Client: A cysteine sits in a helix of this target, next to an arginine. What would a nanobody need to bind near it? The protein is an HTH araC/xylS-type domain-containing protein from unclassified Luteitalea, possibly just one domain of it.

Target: MEAAVRQAATFVEANAEQPMSVDDIASACGLHVRTLYRNFNSEFRLSPKRYLRRCRLDRIRADLLVARPGLTVTTVAIRHGVTHLGRFAREYAAAFGEPPSATLRRAREAIGAPGAALAPTLPSGQ

Starting nanobody: QVQLVESGGGLVQAGGSLRLSCAASGSISDNSVMGWYRQAPGKQRELVAAIGYYGRPAYADSVKGRFTLSRDNAKNTVYLQMNSLKPEDTAVYYCNVFSPRIYWGQGTQVTVSS

This is the structural model for those sequences.
Amino acid sequence: MEAAVRQAATFVEANAEQPMSVDDIASACGLHVRTLYRNFNSEFRLSPKRYLRRCRLDRIRADLLVARPGLTVTTVAIRHGVTHLGRFAREYAAAFGEPPSATLRRAREAIGAPGAALAPTLPSGQ
Amino acid sequence: QVQLVESGGGLVQAGGSLRLSCAASGSISDNSVMGWYRQAPGKQRELVAAIGYYGRPAYADSVKGRFTLSRDNAKNTVYLQMNSLKPEDTAVYYCNVFSPRIYWGQGTQVTVSS
């Protein structure tokens, strides 16, 4: 049971950038779709489809934080199979509390500024 | 508020390995991204690796294939396994949490001798 859920999660993570149905996930782990839903909710508090979407969103956010020169929200989103940019932006904001453009802007500011290391205080005796 | 405690830095011979860890205390949500930045003397701070609550990590090109970032959500902890270390990996390594406020650790020194 737990091993099959871990296998399904591994399958989703390995294939998150490709089209994938809930049936594909169930087949990969040898579970009936109903059992897959129950097990994902128990382990992750998410449906398999929401888990897949969250994996994609989390990877996009991590790529934005790398903030390579010339990278845009659009280029990262397209690389990860996003076809509806407006819907993506709303889903991203719902998941992370800010639009993806804000993540990229703040990542570039963090790279350019030392952040918490700008003026580290002396040891705790201060 | 989130406080970050880094460990695992030190001195190692070229070709060696180190494992950094960073534990976040306080409240951290499933919308957070945790990761590592580094800054060598006289150089600009750069992202090393970042990982969301779910999914796979992203890596800087300079460390891809040598470093592995993992996250234990139950412990609010990230680990950076650094293999095949080179002198150019010498830097202060800073843990970072983005959620949506930015939190930084105090840094841990990694020194790779030739």

Consultant: Nothing here is measured: all structures and effects on binding are a model's predictions. Numbering runs sequentially along each chain, without an antibody scheme. Each design edits the current lead, initially your starting nanobody.

Client: Where does I102V, in CDR3, stand against the start?

Consultant: Behind it in predicted binding. Valine is one carbon smaller, but neither version has a reliable placement on the target, so contacts cannot explain the drop.

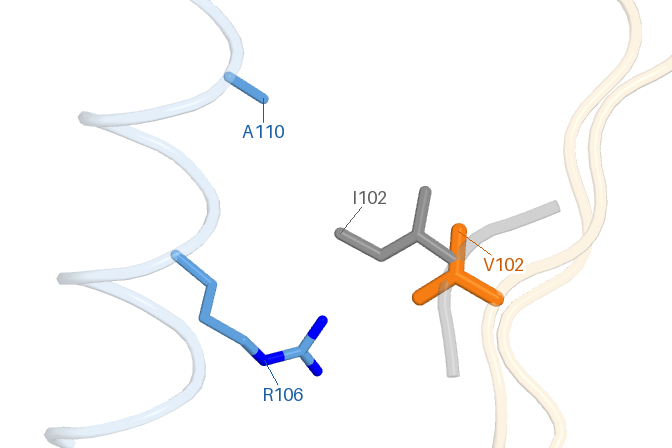
I102V near target R106 and A110, with the old side chain gray, the new one orange and target residues blue. The close-ups each come from a single predicted structure, whose polar contacts are dashed; only those that persist from model to model count as bonds in the text.

Client: Does Y54K, in CDR2, weaken the hold?

Consultant: Yes, the predicted hold is weaker. An aromatic ring gives way to a flexible, positive chain, and the binding position stays uncertain.

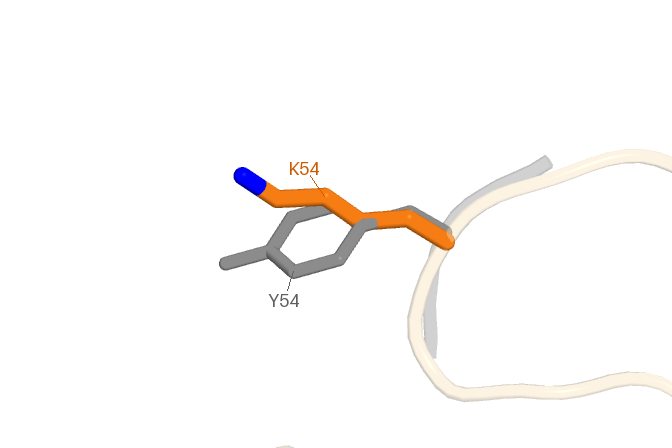
Y54K, with the old binder laid onto the new pose and no target residue close enough to draw.

Client: How does G52N, also in CDR2, affect the bound state?

Consultant: It is predicted to be destabilised. Asparagine adds a polar side chain and restricts the backbone, but without a trustworthy pose I cannot say which matters.

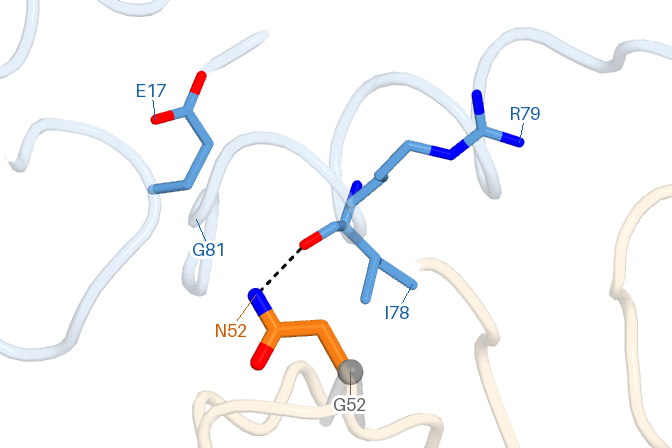
G52N near target E17, I78, R79 and G81, with the old binder laid onto the new pose.

Client: How does F98D, in CDR3, compare?

Consultant: It falls behind in the predictions. A short acid replaces a hydrophobic ring, and the nanobody still finds no definite site.

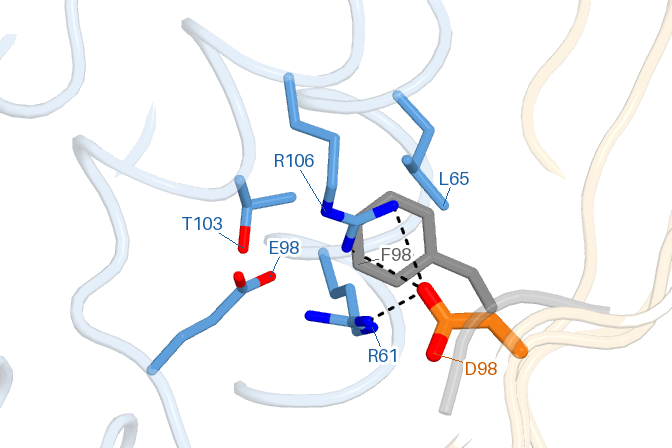
F98D near target R61, L65, E98, T103 and R106.

Client: Does F98S loosen the grip?

Consultant: Yes, in the model, again with no dependable pose. Serine is neutral, so losing the ring may be the problem it shares with aspartate.

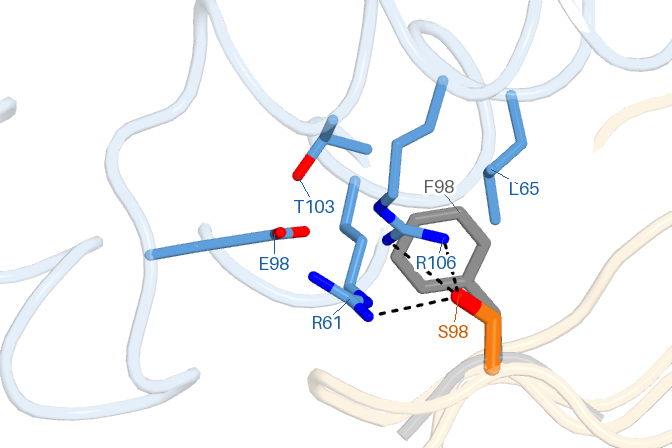
F98S near target R61, L65, E98, T103 and R106.

Client: What does G52T do to the complex?

Consultant: The model destabilises it, and the placement remains unresolved. Like asparagine, branched threonine needs room that glycine does not, which may be the cost.

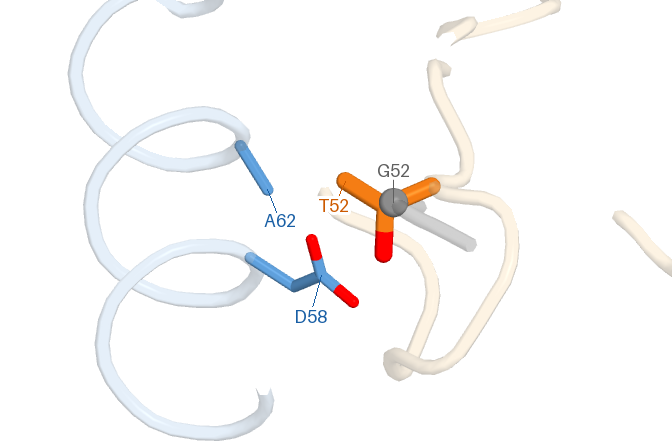
G52T near target D58 and A62.

Client: Where does Y54E stand?

Consultant: Behind the start in predicted binding, and still without a convincing pose. Both charges fare worse than tyrosine here, hinting that the ring matters.

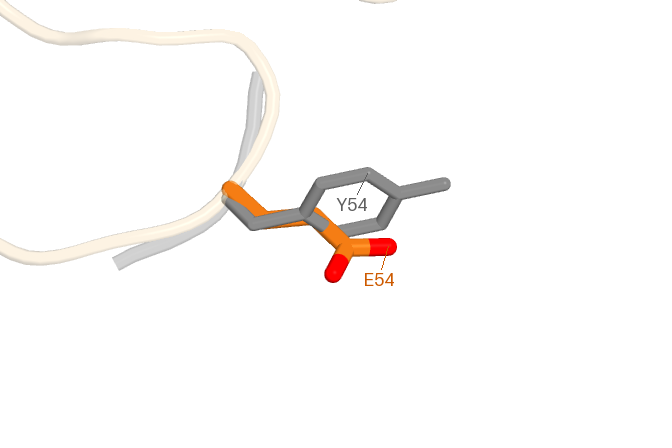
Y54E, with the old binder laid onto the new pose and no target residue close enough to draw.

Client: Does F98Y reduce the hold?

Consultant: No, the predicted hold becomes firmer, and a credible pose emerges. The binder's Y98 hydrogen-bonds to target E98 and R106 and lies against that arginine. Tyrosine keeps the ring that aspartate and serine lack and adds a hydroxyl, apparently suiting this charged patch. This becomes the current lead.

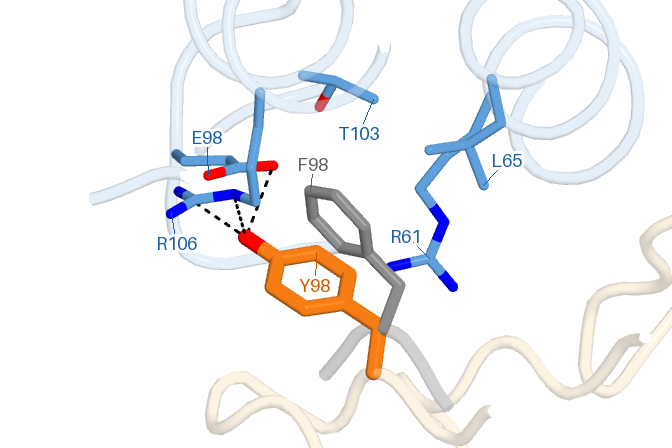
F98Y near target R61, L65, E98, T103 and R106.

Client: What is the impact of Y53H, in CDR2?

Consultant: The modelled complex is less stable. Both residues hydrogen-bond to target D58 through their backbone, so the contacts leave the loss unexplained.

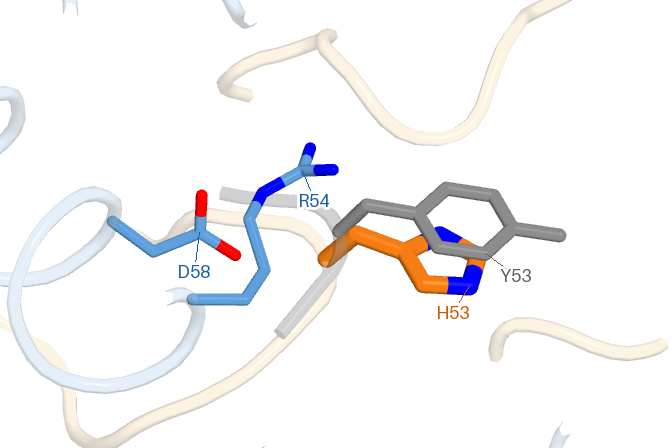
Y53H near target R54 and D58.

Client: How does Y54F compare with the current lead?

Consultant: About level in predicted binding. The binder's Y54 rests against target Y51, R54, C55 and D58, with a backbone hydrogen bond to D58. Phenylalanine keeps all that and also meets L46. The hydroxyl looks dispensable, but the current lead stays.

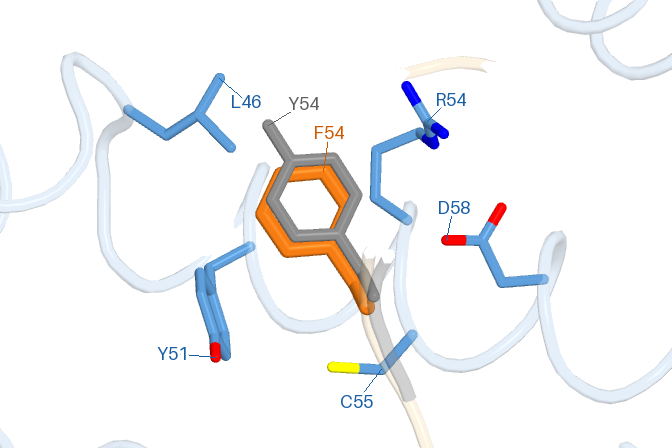
Y54F near target L46, Y51, R54, C55 and D58.

Client: Does N31W, in CDR1, weaken binding?

Consultant: Yes, predicted binding is far weaker, and the pose becomes unreliable. The binder's N31 hydrogen-bonds through its backbone to target R61, and also bonds to the backbone of target A95. Tryptophan is probably too bulky for that close polar fit.

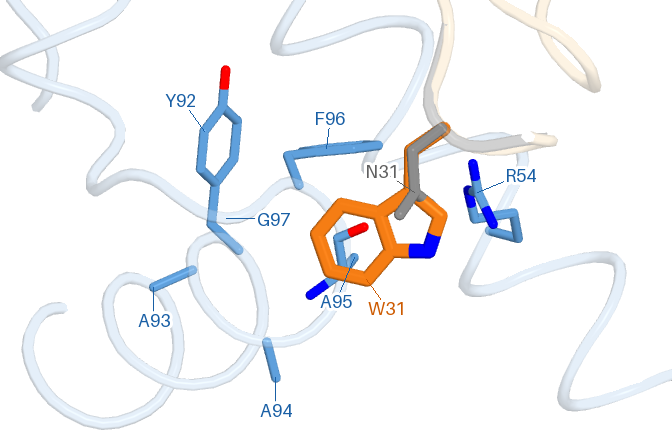
N31W laid onto the earlier design's pose, near target R54, Y92, A93, A94, A95, F96 and G97.

Client: How does G55L, in CDR2, affect the bound state?

Consultant: It is greatly destabilised in the model, with no clear placement left. The glycine only grazes target E13 and C55. Leucine may crowd them, or disfavor the loop shape that positions the binder's Y54.

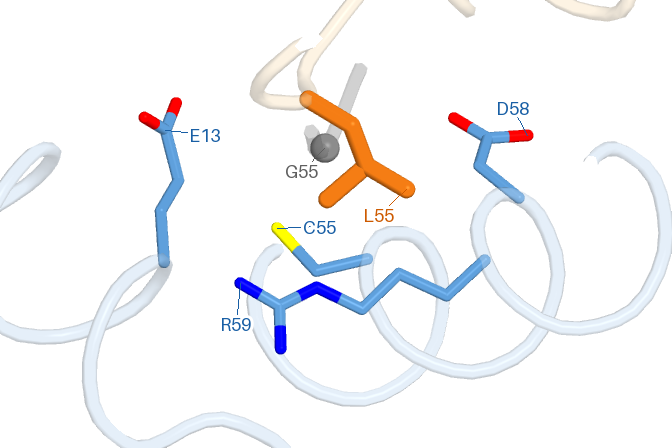
G55L near target E13, C55, D58 and R59.

Client: Where does P100D, in CDR3, stand?

Consultant: Ahead in predicted binding, so it joins F98Y in the current lead. Proline has no lasting target contact, while aspartate brushes target R106, and the pose shifts. A freer backbone or attraction to the arginine might help, but so faint a contact settles neither explanation.

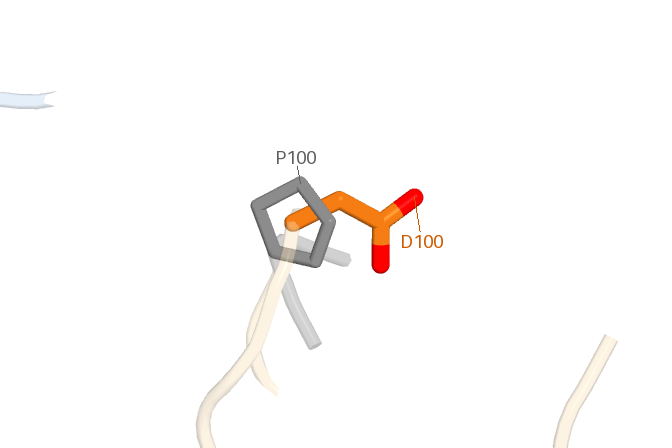
P100D, with no target residue close enough to draw.

Client: Does G52Y reduce the hold?

Consultant: Yes, sharply in the prediction, and the defined pose is lost. The glycine sits just within reach of target D58. With asparagine and threonine also unfavorable, I infer little room for a side chain here.

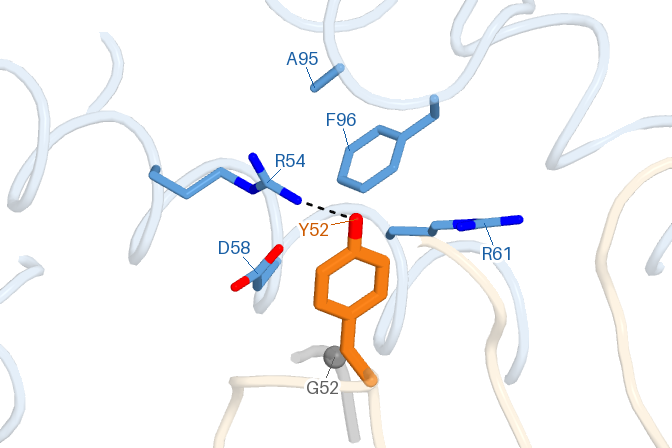
G52Y near target R54, D58, R61, A95 and F96.

Client: What does Y54S do to the complex?

Consultant: The model strongly destabilises it and can no longer place the binder reliably. Serine cannot cover the surface tyrosine spans across target L46, Y51, R54, C55 and D58. Since phenylalanine is tolerated and lysine and glutamate are unfavorable, the ring appears to be what counts.

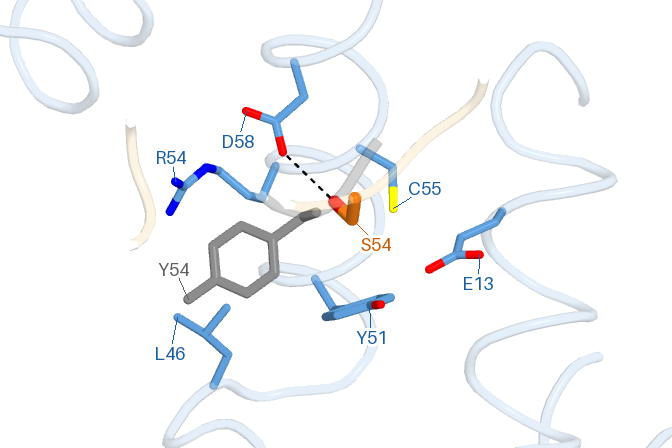
Y54S near target E13, L46, Y51, R54, C55 and D58.

Client: How does Y59H, in CDR2, compare?

Consultant: Roughly level in predicted binding. Tyrosine's backbone hydrogen bond to target R68 gives way to a light touch on V66. Elsewhere, binder A58 gains contact with target V66, while binder D30 loses its salt bridge to target R54. These changes may offset each other, and the edit is not kept.

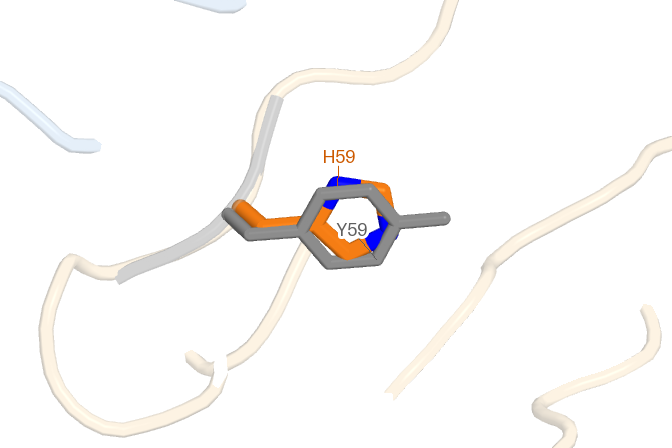
Y59H, with no target residue close enough to draw.

Client: Does V33A, in CDR1, loosen the grip?

Consultant: No, the predicted grip becomes far firmer. Valine presses against target R61 and L65, which alanine only skims. Yet binder A50 now meets target L65, and the backbone of binder D100 hydrogen-bonds to target R106. Trimming the side chain plausibly lets the surrounding surfaces settle together. V33A joins the current lead.

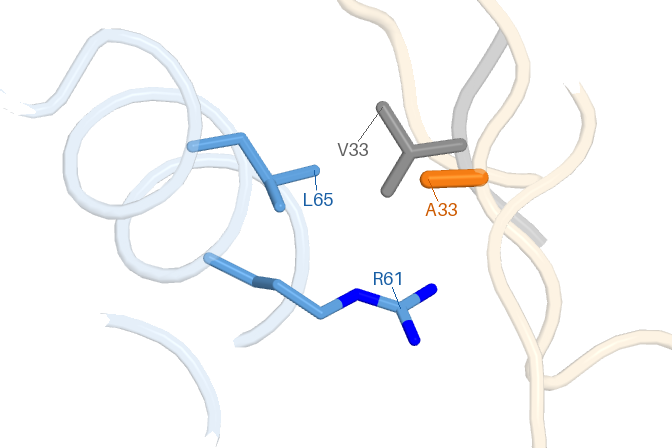
V33A near target R61 and L65.

Client: What is the impact of Y54F on this background?

Consultant: The modelled bound state is essentially unaltered. Phenylalanine keeps the contacts with target L46, Y51, R54 and C55. It loses the packing against D58 but retains the backbone hydrogen bond to it. Either ring seems adequate, and tyrosine stays.

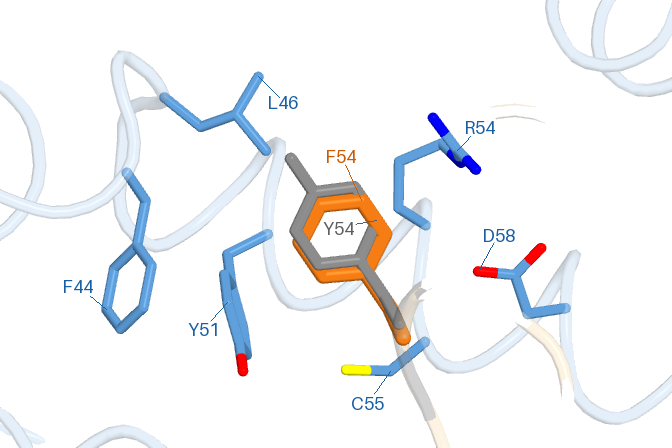
Y54F near target F44, L46, Y51, R54, C55 and D58.

Client: Where does Y53L stand?

Consultant: About level in predicted binding, so it is not carried forward. Both side chains make only glancing contact with target R54 and D58, while binder N31 gains a hydrogen bond to the backbone of target A95. A ring seems unnecessary here, although histidine's poorer result in an earlier background warns against assuming anything fits.

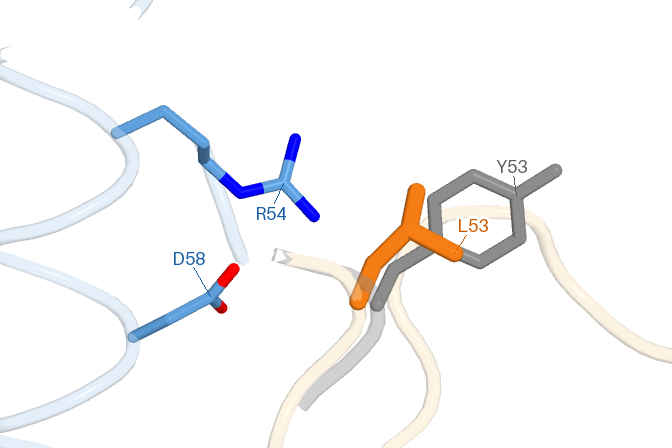
Y53L near target R54 and D58.

Client: Which design is best overall?

Consultant: V33A/F98Y/P100D, which is predicted to bind far better than the start and has a well-defined modelled interface.

Its sequence: QVQLVESGGGLVQAGGSLRLSCAASGSISDNSAMGWYRQAPGKQRELVAAIGYYGRPAYADSVKGRFTLSRDNAKNTVYLQMNSLKPEDTAVYYCNVYSDRIYWGQGTQVTVSS

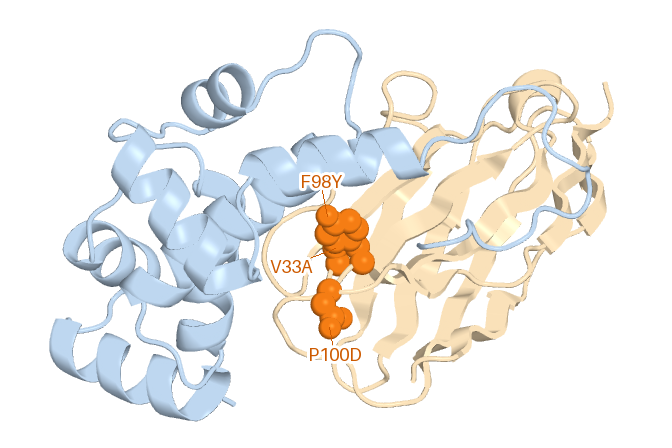
The whole final complex, with the target pale blue, the binder pale orange and side chains that differ from the start as orange spheres.

Client: What does this target want from a binder?

Consultant: The predictions favor two aromatic anchors. At binder position 54, tyrosine or phenylalanine covers the patch around target Y51, R54 and C55. At position 98, tyrosine lies against target L65, E98, T103 and R106 and hydrogen-bonds to E98 and R106.

Backbone hydrogen bonds support them: binder D30 to target R54, N31 and S32 to R61, Y54 to D58, and S99 and D100 to R106. Aspartate is favored over proline at 100.

The binder's framework contributes too, although no edit probes it. Its L47 meets target L65 and V66, its Y37 and W104 meet A110, and its D61 forms a salt bridge with R68.

Where the fit looks close, the predictions favor small residues: alanine at binder position 33 and glycine at 52 and 55. They argue against adding bulk there or at 31, and against swapping either aromatic anchor for a small polar or charged side chain.